# An antibody Fv against MoaD

A glutamate that closes a run of three acidic residues marks the heart of this site on the molybdenum cofactor biosynthesis protein MoaD of *Halorhodospira halochloris*. All complexes described here are models, and every outcome is computed from them, not measured.

Target: MSTTKEHIAVYIEFFGAFREYGTGVELSLESGCRAEQVKLALESTIGSGAANLLTHSVLADEEQILGPDWQLDKPAHLAILPPVSGG

Starting Fv: VH: QVQLVQSGGEVKKPGASVKVSCKASGYTTTGTTTSWVRQAPGQGLEWMGWILPKFGTAKYAQKVQGRVSMTIDTHTSTANMELRSLRSDDTAVYYCAKKLSDSDSYSYGKYTYVWGQGTTVTVSS VL: DVVMTQSPLSLPVTLGQPASISCRSSQSYLFSGGHPYTSWFQQRPGQSPRRLIYKLDERDSGVPDRFSGSGSGTDFTLKISRVEAEDVGVYYCMQRYRSLYTFGGGTKVEIK

Structure prediction before any mutation:
């Protein structure tokens, strides 16, 4: 039943308020990870002090924000984008 | 069906500014970048920048950094690129490009990548 | 800054035959094991550009399967398995480096 999942390299570039944690970070994540799982892994890496910021932030790739149907299937260069203003 | 429609061509003097607009049809306003690319006469493509409208996040090519501003009005689905302090070597056709959908159901990877028709900007004395 | 070098600059082709266009970046991509973010565009005479390939090897919607992309490191290739008359035009590669993008100089494809 269980299959061994491959790990895939993900680079997350930091924007806005995330720049206080550096320019970006490389993660190794399971194939099939969804965007919310990537955000959780990012929190584990940069620290729980970023939890509230991450809750209000979105991941994007070069063309679009990652929606709930996105799954990690290839090495990816993503951006973590914090809100800059309330709507 | 889905398309990007750009504003008309313009003739400008050196030192002036130009604003090129790019209006999207379809269900396009959430979460996709708009890229701007120009092409000088007889030359290749040159990337100028992109904007992601949700947070106003933009990146610009170094050659135009400081002279360019990219914005988007999500209510009208219209992206704008303003280039200031124009020079003769800014003469080009300016294109916008964006992933678009003809449906109000958005999903990753279901969009069509579309280019505008181009806007000719001529900078001459 | 990344420089993208395309070859050949001009590619005369015979209808029905394969064609291949190369693109080389001056720098390797940033992260270990990273997937090259190479895209390929076509511009037919008098038209706006059209994206063919993104993320190295993924065809955009509506792009015929005779187009394929490949590569690794600094070397990337667009292949057309069987050239058709509509494939005439200029082809550009584009590489992502960090948050910035650079086009190659173009390859003009013409029918012999």
């Amino acid at each position: 039943m269980s299959t061994t999942k491959e790990h895939i390299a993900v680079y997350i570039e930091f924007f806005g308020a995330f720049r206080e944690y550096g320019t970006g970070v490389e993660l190794s994540l399971e194939s099939g990870c969804r965007a919310e799982q990537v955000k959780l892994a990012l929190e584990s890496t940069i620290g729980s002090g970023a939890a509230n910021l991450l809750t209000h932030s979105v991941l994007a790739d070069e063309e679009q924000i990652l929606g709930p149907d996105w799954q990690l299937d290839k090495p990816a260069h993503l951006a973590i984008l914090p809100p800059v203003s309330g709507g | 069906q889905v398309q990007l429609v750009q504003s008309g061509g313009e003739v400008k003097k050196p030192g002036a500014s130009v604003k090129v607009s790019c209006k999207a049809s379809g269900y396009t306003t959430t979460g996709t970048t708009t890229s701007w690319v120009r092409q000088a006469p007889g030359q290749g493509l040159e990337w100028m920048g992109w904007i992601l409208p949700k947070f106003g996040t933009a990146k610009y090519a170094q050659k135009v950094q400081g002279r360019v501003s990219m914005t988007i009005d999500t209510h009208t689905s219209t992206a704008n690129m303003e280039l200031r302090s124009l020079r003769s070597d800014d003469t080009a056709v300016y294109y916008c490009a964006k992933k678009l959908s003809d449906s109000d159901s958005y999903s990753y990877g279901k969009y069509t990548y579309v280019w505008g028709q181009g806007t000719t900007v001529t900078v001459s004395s | 800054d990344v420089v993208m070098t395309q070859s050949p600059l001009s590619l005369p082709v015979t209808l029905g035959q394969p064609a291949s266009i190369s693109c080389r970046s001056s720098q390797s991509y940033l992260f270990s094991g990273g997937h090259p973010y190479t895209s390929w565009f076509q511009q037919r005479p008098g038209q706006s550009p059209r994206r063919l390939i993104y993320k190295l090897d993924e065809r955009d919607s509506g792009v015929p399967d005779r187009f394929s992309g490949s590569g690794s490191g600094t070397d990337f290739t667009l292949k057309i398995s069987r050239v058709e008359a509509e494939d005439v035009g200029v082809y550009y590669c584009m590489q992502r480096y960090r948050s910035l993008y650079t086009f190659g100089g173009g390859t003009k494809v013409e029918i012999k």

HC and LC denote the binder's heavy and light chains, each numbered sequentially. Residues without a prefix belong to the target.

In the starting model, Glu63 forms salt bridges with HC Lys99 and LC Arg51. The heavy chain also follows the loop to Ile65 and covers Phe15 and Leu81, while the light chain reaches Tyr11, Glu13 and His77. Each candidate is compared with the template, the best design so far.

## The Ile65 edge and the Leu81 patch

HC G31T + HC S107Y + HC G109V + LC Y101A leaves predicted binding unchanged. In CDR-H1, HC Thr31 keeps the glycine's main-chain hydrogen bond to Ile65 and adds side-chain contact. The other new residues make no lasting contact, and their predecessors made little or none.

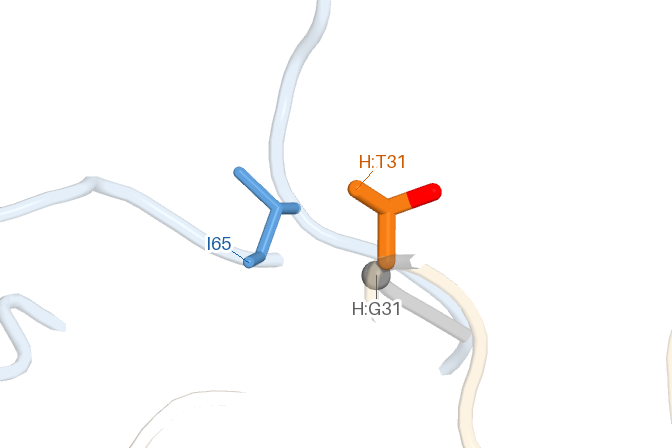
HC G31T beside Ile65, with the old side chain gray, the new one orange and target residues blue. In every panel, a dashed line is a polar contact in that particular model; only those that persist from model to model count as bonds in the text.

With HC F55V, predicted affinity is about the same. The phenylalanine in CDR-H2 covers Val58, Leu81, Pro82 and Pro83, whereas valine reaches only Leu81. Elsewhere, HC Tyr106 gains contact with Gly67, which may offset the loss.

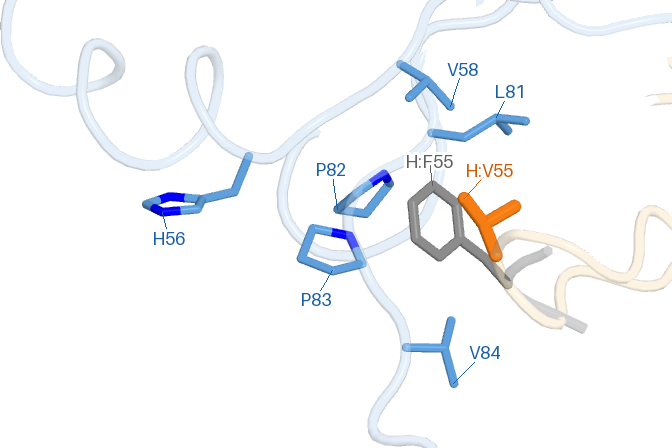
HC F55V with His56, Val58, Leu81, Pro82, Pro83 and Val84.

HC G31I also has no clear effect on predicted binding. Isoleucine lies against Gln64 and Ile65 and preserves the main-chain bond. Extra nonpolar surface seems to earn little here, and the starting design remains the template.

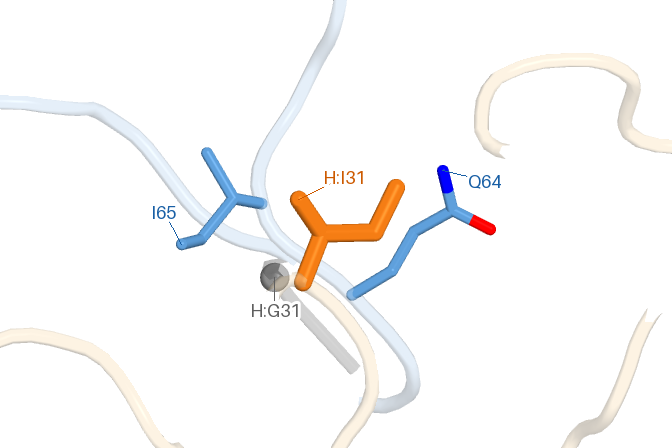
HC G31I with Gln64 and Ile65.

## Gln64 and the acidic loop

HC S101Y raises predicted affinity. The serine in CDR-H3 has no stable target contact, but tyrosine hydrogen-bonds to Gln64, probably because it carries its hydroxyl much farther out. This candidate becomes the template.

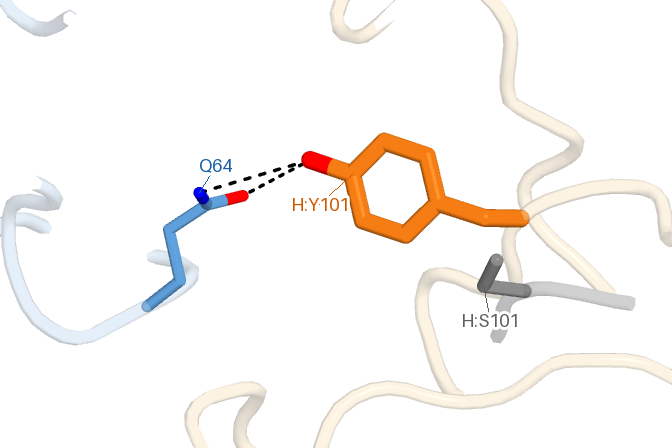
HC S101Y with Gln64.

Predicted binding is unchanged by LC Y54P. This framework tyrosine only grazes Glu62, and proline makes no contact. LC Tyr37 also loses a hydrogen bond to the His77 backbone, at no evident cost. The template stays.

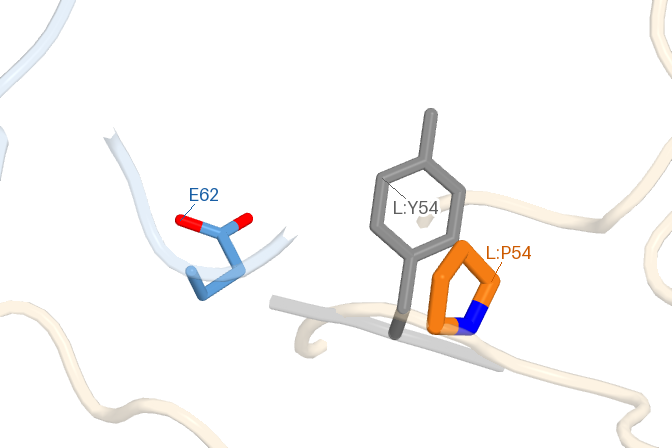
LC Y54P with Glu62.

For HC W50E + HC T57V + HC Y108W + LC K55R, predicted affinity is far lower. No reliable pose emerges, so the new contacts are unknown. In the template, HC Trp50 and HC Thr57 cover Phe15, LC Lys55 pairs with Glu62, and HC Tyr108 brushes Asp69. Placing a carboxylate against Phe15 is a plausible cause, but no mutation is tested alone.

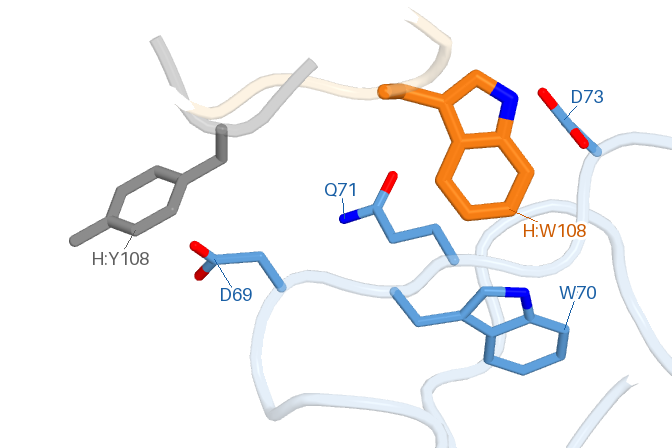
HC Y108W, superimposed on the template's pose, with Asp69, Trp70, Gln71 and Asp73.

HC Y101N reduces predicted binding, and the tyrosine stays. Asparagine can form hydrogen bonds, yet here it loses the one to Gln64. Like serine, it appears too short to cross the gap.

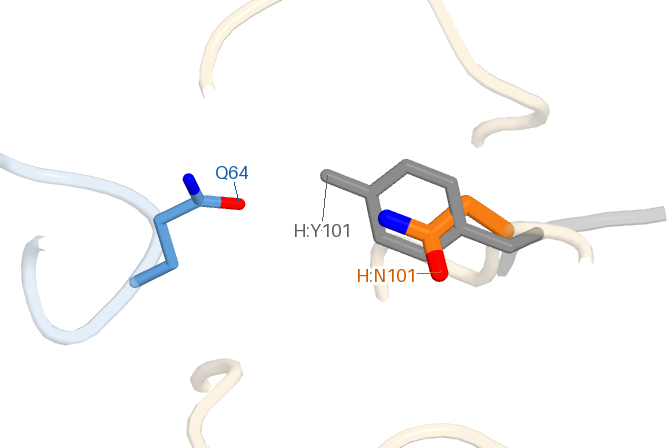
HC Y101N with Gln64.

HC T33K gives a much higher predicted affinity. Threonine lies against Glu63 and bonds to its backbone. Lysine keeps the main-chain pairing, extends along Glu62 as well, and hydrogen-bonds to the Glu62 backbone. A long, positive side chain plausibly suits this acidic loop, although it forms no salt bridge in the model. The gain comes despite the loss of the bridges from HC Lys99 to Glu63 and LC Arg96 to Glu62. HC Lys33 joins the template.

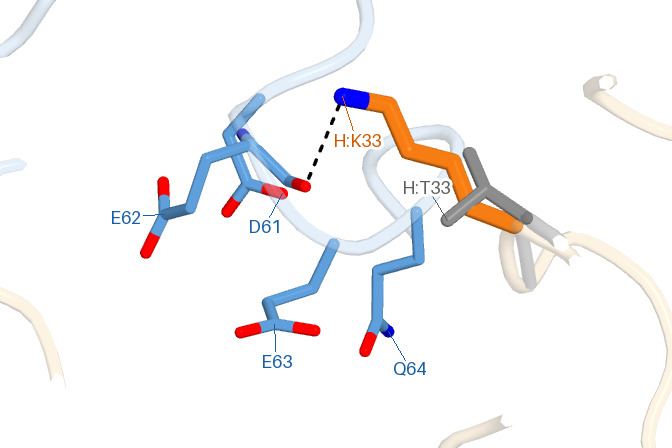
HC T33K with Asp61, Glu62, Glu63 and Gln64.

## The rim under CDR-H1 and CDR-H2

On this template, HC F55V lowers predicted affinity. Valine touches Val58 and Leu81 and forms a main-chain bond with Val84, but gives up the ring's contacts with Pro82 and Pro83. The same mutation was neutral earlier, so the value of covering these prolines seems to depend on the surrounding design. Phenylalanine is retained.

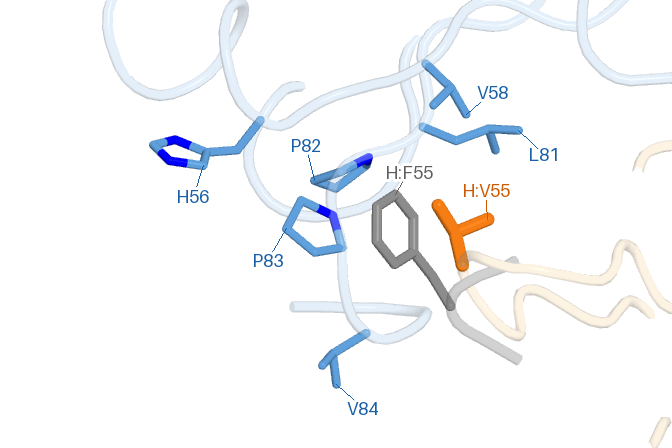
HC F55V with His56, Val58 and the stretch from Leu81 to Val84.

HC G31S leaves predicted binding where it was and is not adopted. Serine makes the same bond to Ile65 as glycine, as expected for an interaction between backbones.

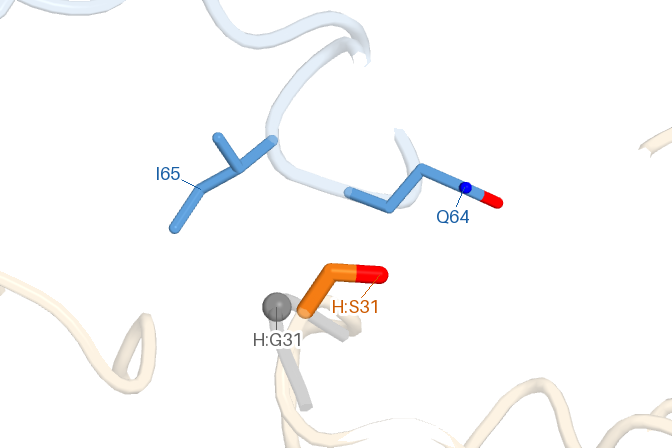
HC G31S with Gln64 and Ile65.

## The strands facing the light chain

Predicted affinity holds level with HC G31I + HC Y101S + LC F31K + LC H35F. HC Ile31 keeps the Ile65 bond, and LC Phe35 touches Pro75 as histidine did. However, HC Ser101 loses Gln64, and LC Lys31 abandons the phenylalanine's contacts with Tyr11 and His77. The contacts do not explain why these losses are tolerated. The template is kept.

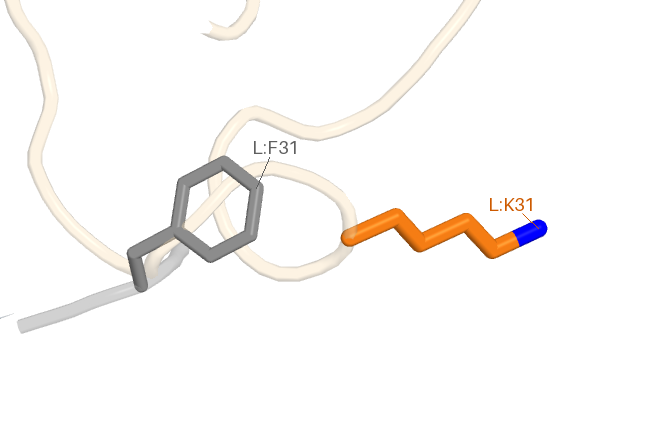
LC F31K, with the previous binder superimposed on the new pose and no target residue near enough to draw.

HC G31S + LC H35D + LC R98F + LC L100I improves predicted binding. In CDR-L3, LC Arg98 only skims Glu13 and His77, whereas phenylalanine settles against Tyr11 and Glu13. LC Asp35 gives up Pro75, which LC Phe31 now touches along with Val10. HC Ser31 keeps the Ile65 bond, and LC position 100 remains out of contact. An aromatic ring against the strand is an attractive explanation, but its effect is not isolated. All four mutations enter the template.

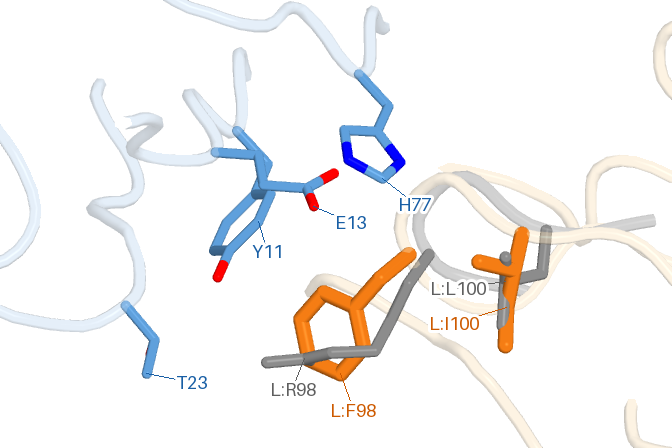
LC R98F + LC L100I with Tyr11, Glu13, Thr23 and His77.

Predicted binding is greatly reduced by HC Y101S + LC Y37R + LC E58Y + LC S99H. The hydrogen bonds from HC Tyr101 to Gln64, LC Tyr37 to the His77 backbone and LC Ser99 to Glu13 disappear, as does the salt bridge from LC Glu58 to Lys74. LC Tyr58 bonds to Asp73, LC His99 touches Glu13, Leu78 and Ala79, and new salt bridges form elsewhere. These apparently cannot compensate, and the template stands.

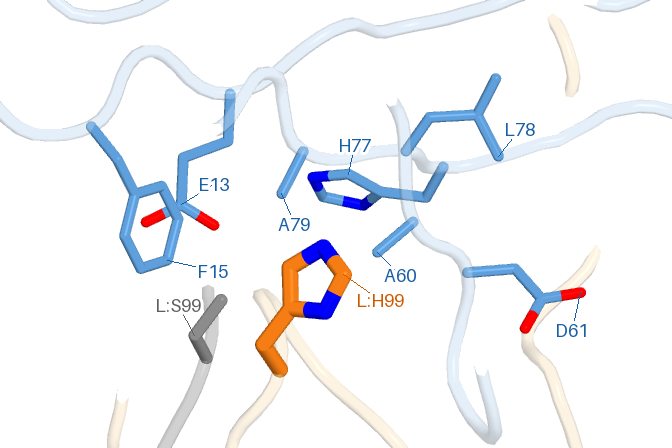
LC S99H with Glu13, Phe15, Ala60, Asp61, His77, Leu78 and Ala79.

HC S31K + HC Y108F + LC F98Y + LC S99P likewise has a far lower predicted affinity and is set aside. HC Lys31 retains the Ile65 bond, but HC Phe108 loses the tyrosine's contact with Gln64. LC Tyr98 trades Tyr11 for His77. LC Pro99, which cannot donate a hydrogen bond, loses Glu13 and Phe15. This candidate and the previous one both replace LC Ser99, which suggests, without proving, that the serine matters.

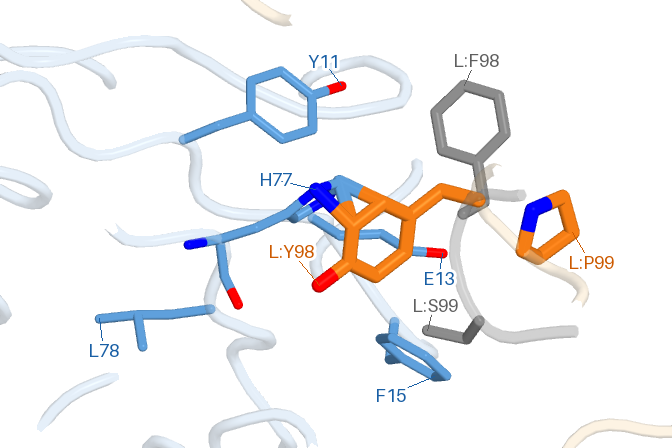
LC F98Y + LC S99P with Tyr11, Glu13, Phe15, His77 and Leu78.

## Around Glu63 and Gln64

HC Y113M sharply reduces predicted binding. Both tyrosine and methionine make only marginal contact with Glu63, so direct interactions do not explain the drop. HC Leu52 and HC Tyr101 lose their packing against Gln64, hinting that the ring, which is retained, supports the surrounding loops from the base of CDR-H3.

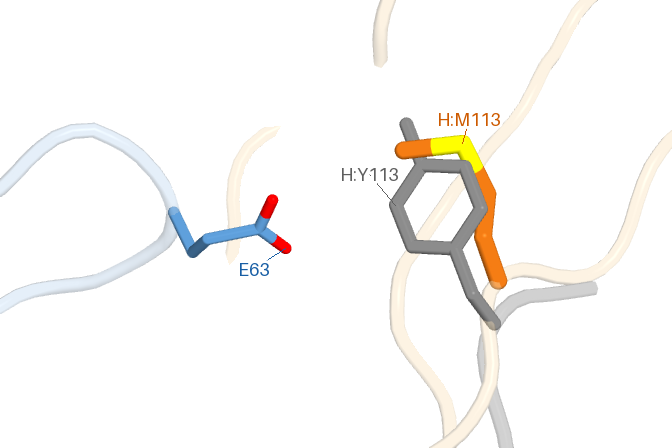
HC Y113M with Glu63.

With HC T32G + HC Y101M + LC Y29L + LC K55M, predicted affinity is much lower. HC Gly32 loses most of the threonine's contact with Gln64. HC Met101 and LC Leu29 lack the tyrosine hydroxyls and lose the hydrogen bonds to Gln64 and His77, respectively. LC Met55 touches Lys74 in place of the lysine's contact with Glu62. The losses may add up, but their shares are unknown. The template is unchanged.

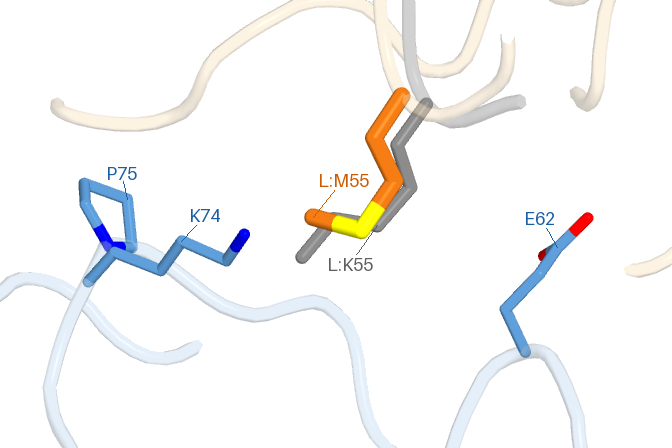
LC K55M with Glu62, Lys74 and Pro75.

## The interface as a whole

The best design carries HC G31S + HC T33K + HC S101Y + LC H35D + LC R98F + LC L100I. Its predicted affinity is far higher than that of the starting Fv, and its interface is modelled with confidence.

Final Fv: VH: QVQLVQSGGEVKKPGASVKVSCKASGYTTTSTKTSWVRQAPGQGLEWMGWILPKFGTAKYAQKVQGRVSMTIDTHTSTANMELRSLRSDDTAVYYCAKKLYDSDSYSYGKYTYVWGQGTTVTVSS VL: DVVMTQSPLSLPVTLGQPASISCRSSQSYLFSGGDPYTSWFQQRPGQSPRRLIYKLDERDSGVPDRFSGSGSGTDFTLKISRVEAEDVGVYYCMQRYFSIYTFGGGTKVEIK

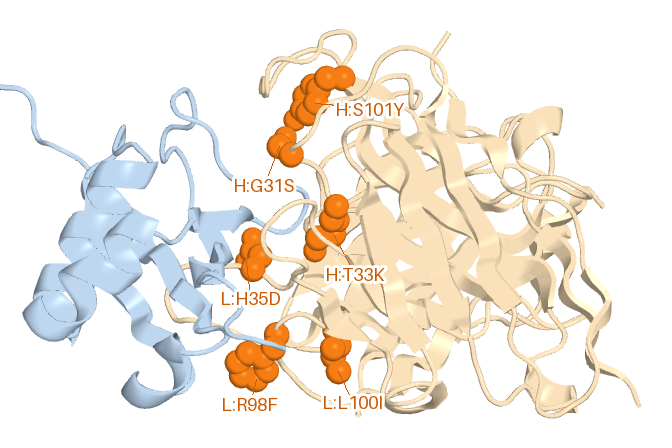
The final complex, with the target pale blue, the binder pale orange and the side chains that differ from the start as orange spheres.

The predictions favor a long, positive side chain at HC 33, along Glu62 and Glu63, and a tyrosine at HC 101 that reaches Gln64. Single mutations support both, although one combination tolerates losing the tyrosine. They also favor tyrosine at HC 113 and, depending on context, phenylalanine at HC 55 over Leu81 and the prolines.

Evidence from combined mutations is less direct. It points to aromatic rings at HC 50 against Phe15 and at LC 98 against Tyr11, and to hydroxyls at LC 99 for Glu13 and at LC 29 and LC 37 for His77. HC 31 binds through its backbone in the models and accepts several side chains.

The changes to avoid, by these predictions, are shortening HC 101, removing the ring at HC 113 and stripping several hydrogen-bonding groups at once. Extra salt bridges elsewhere do not appear to make up for lost contacts with Gln64, Glu13 and His77.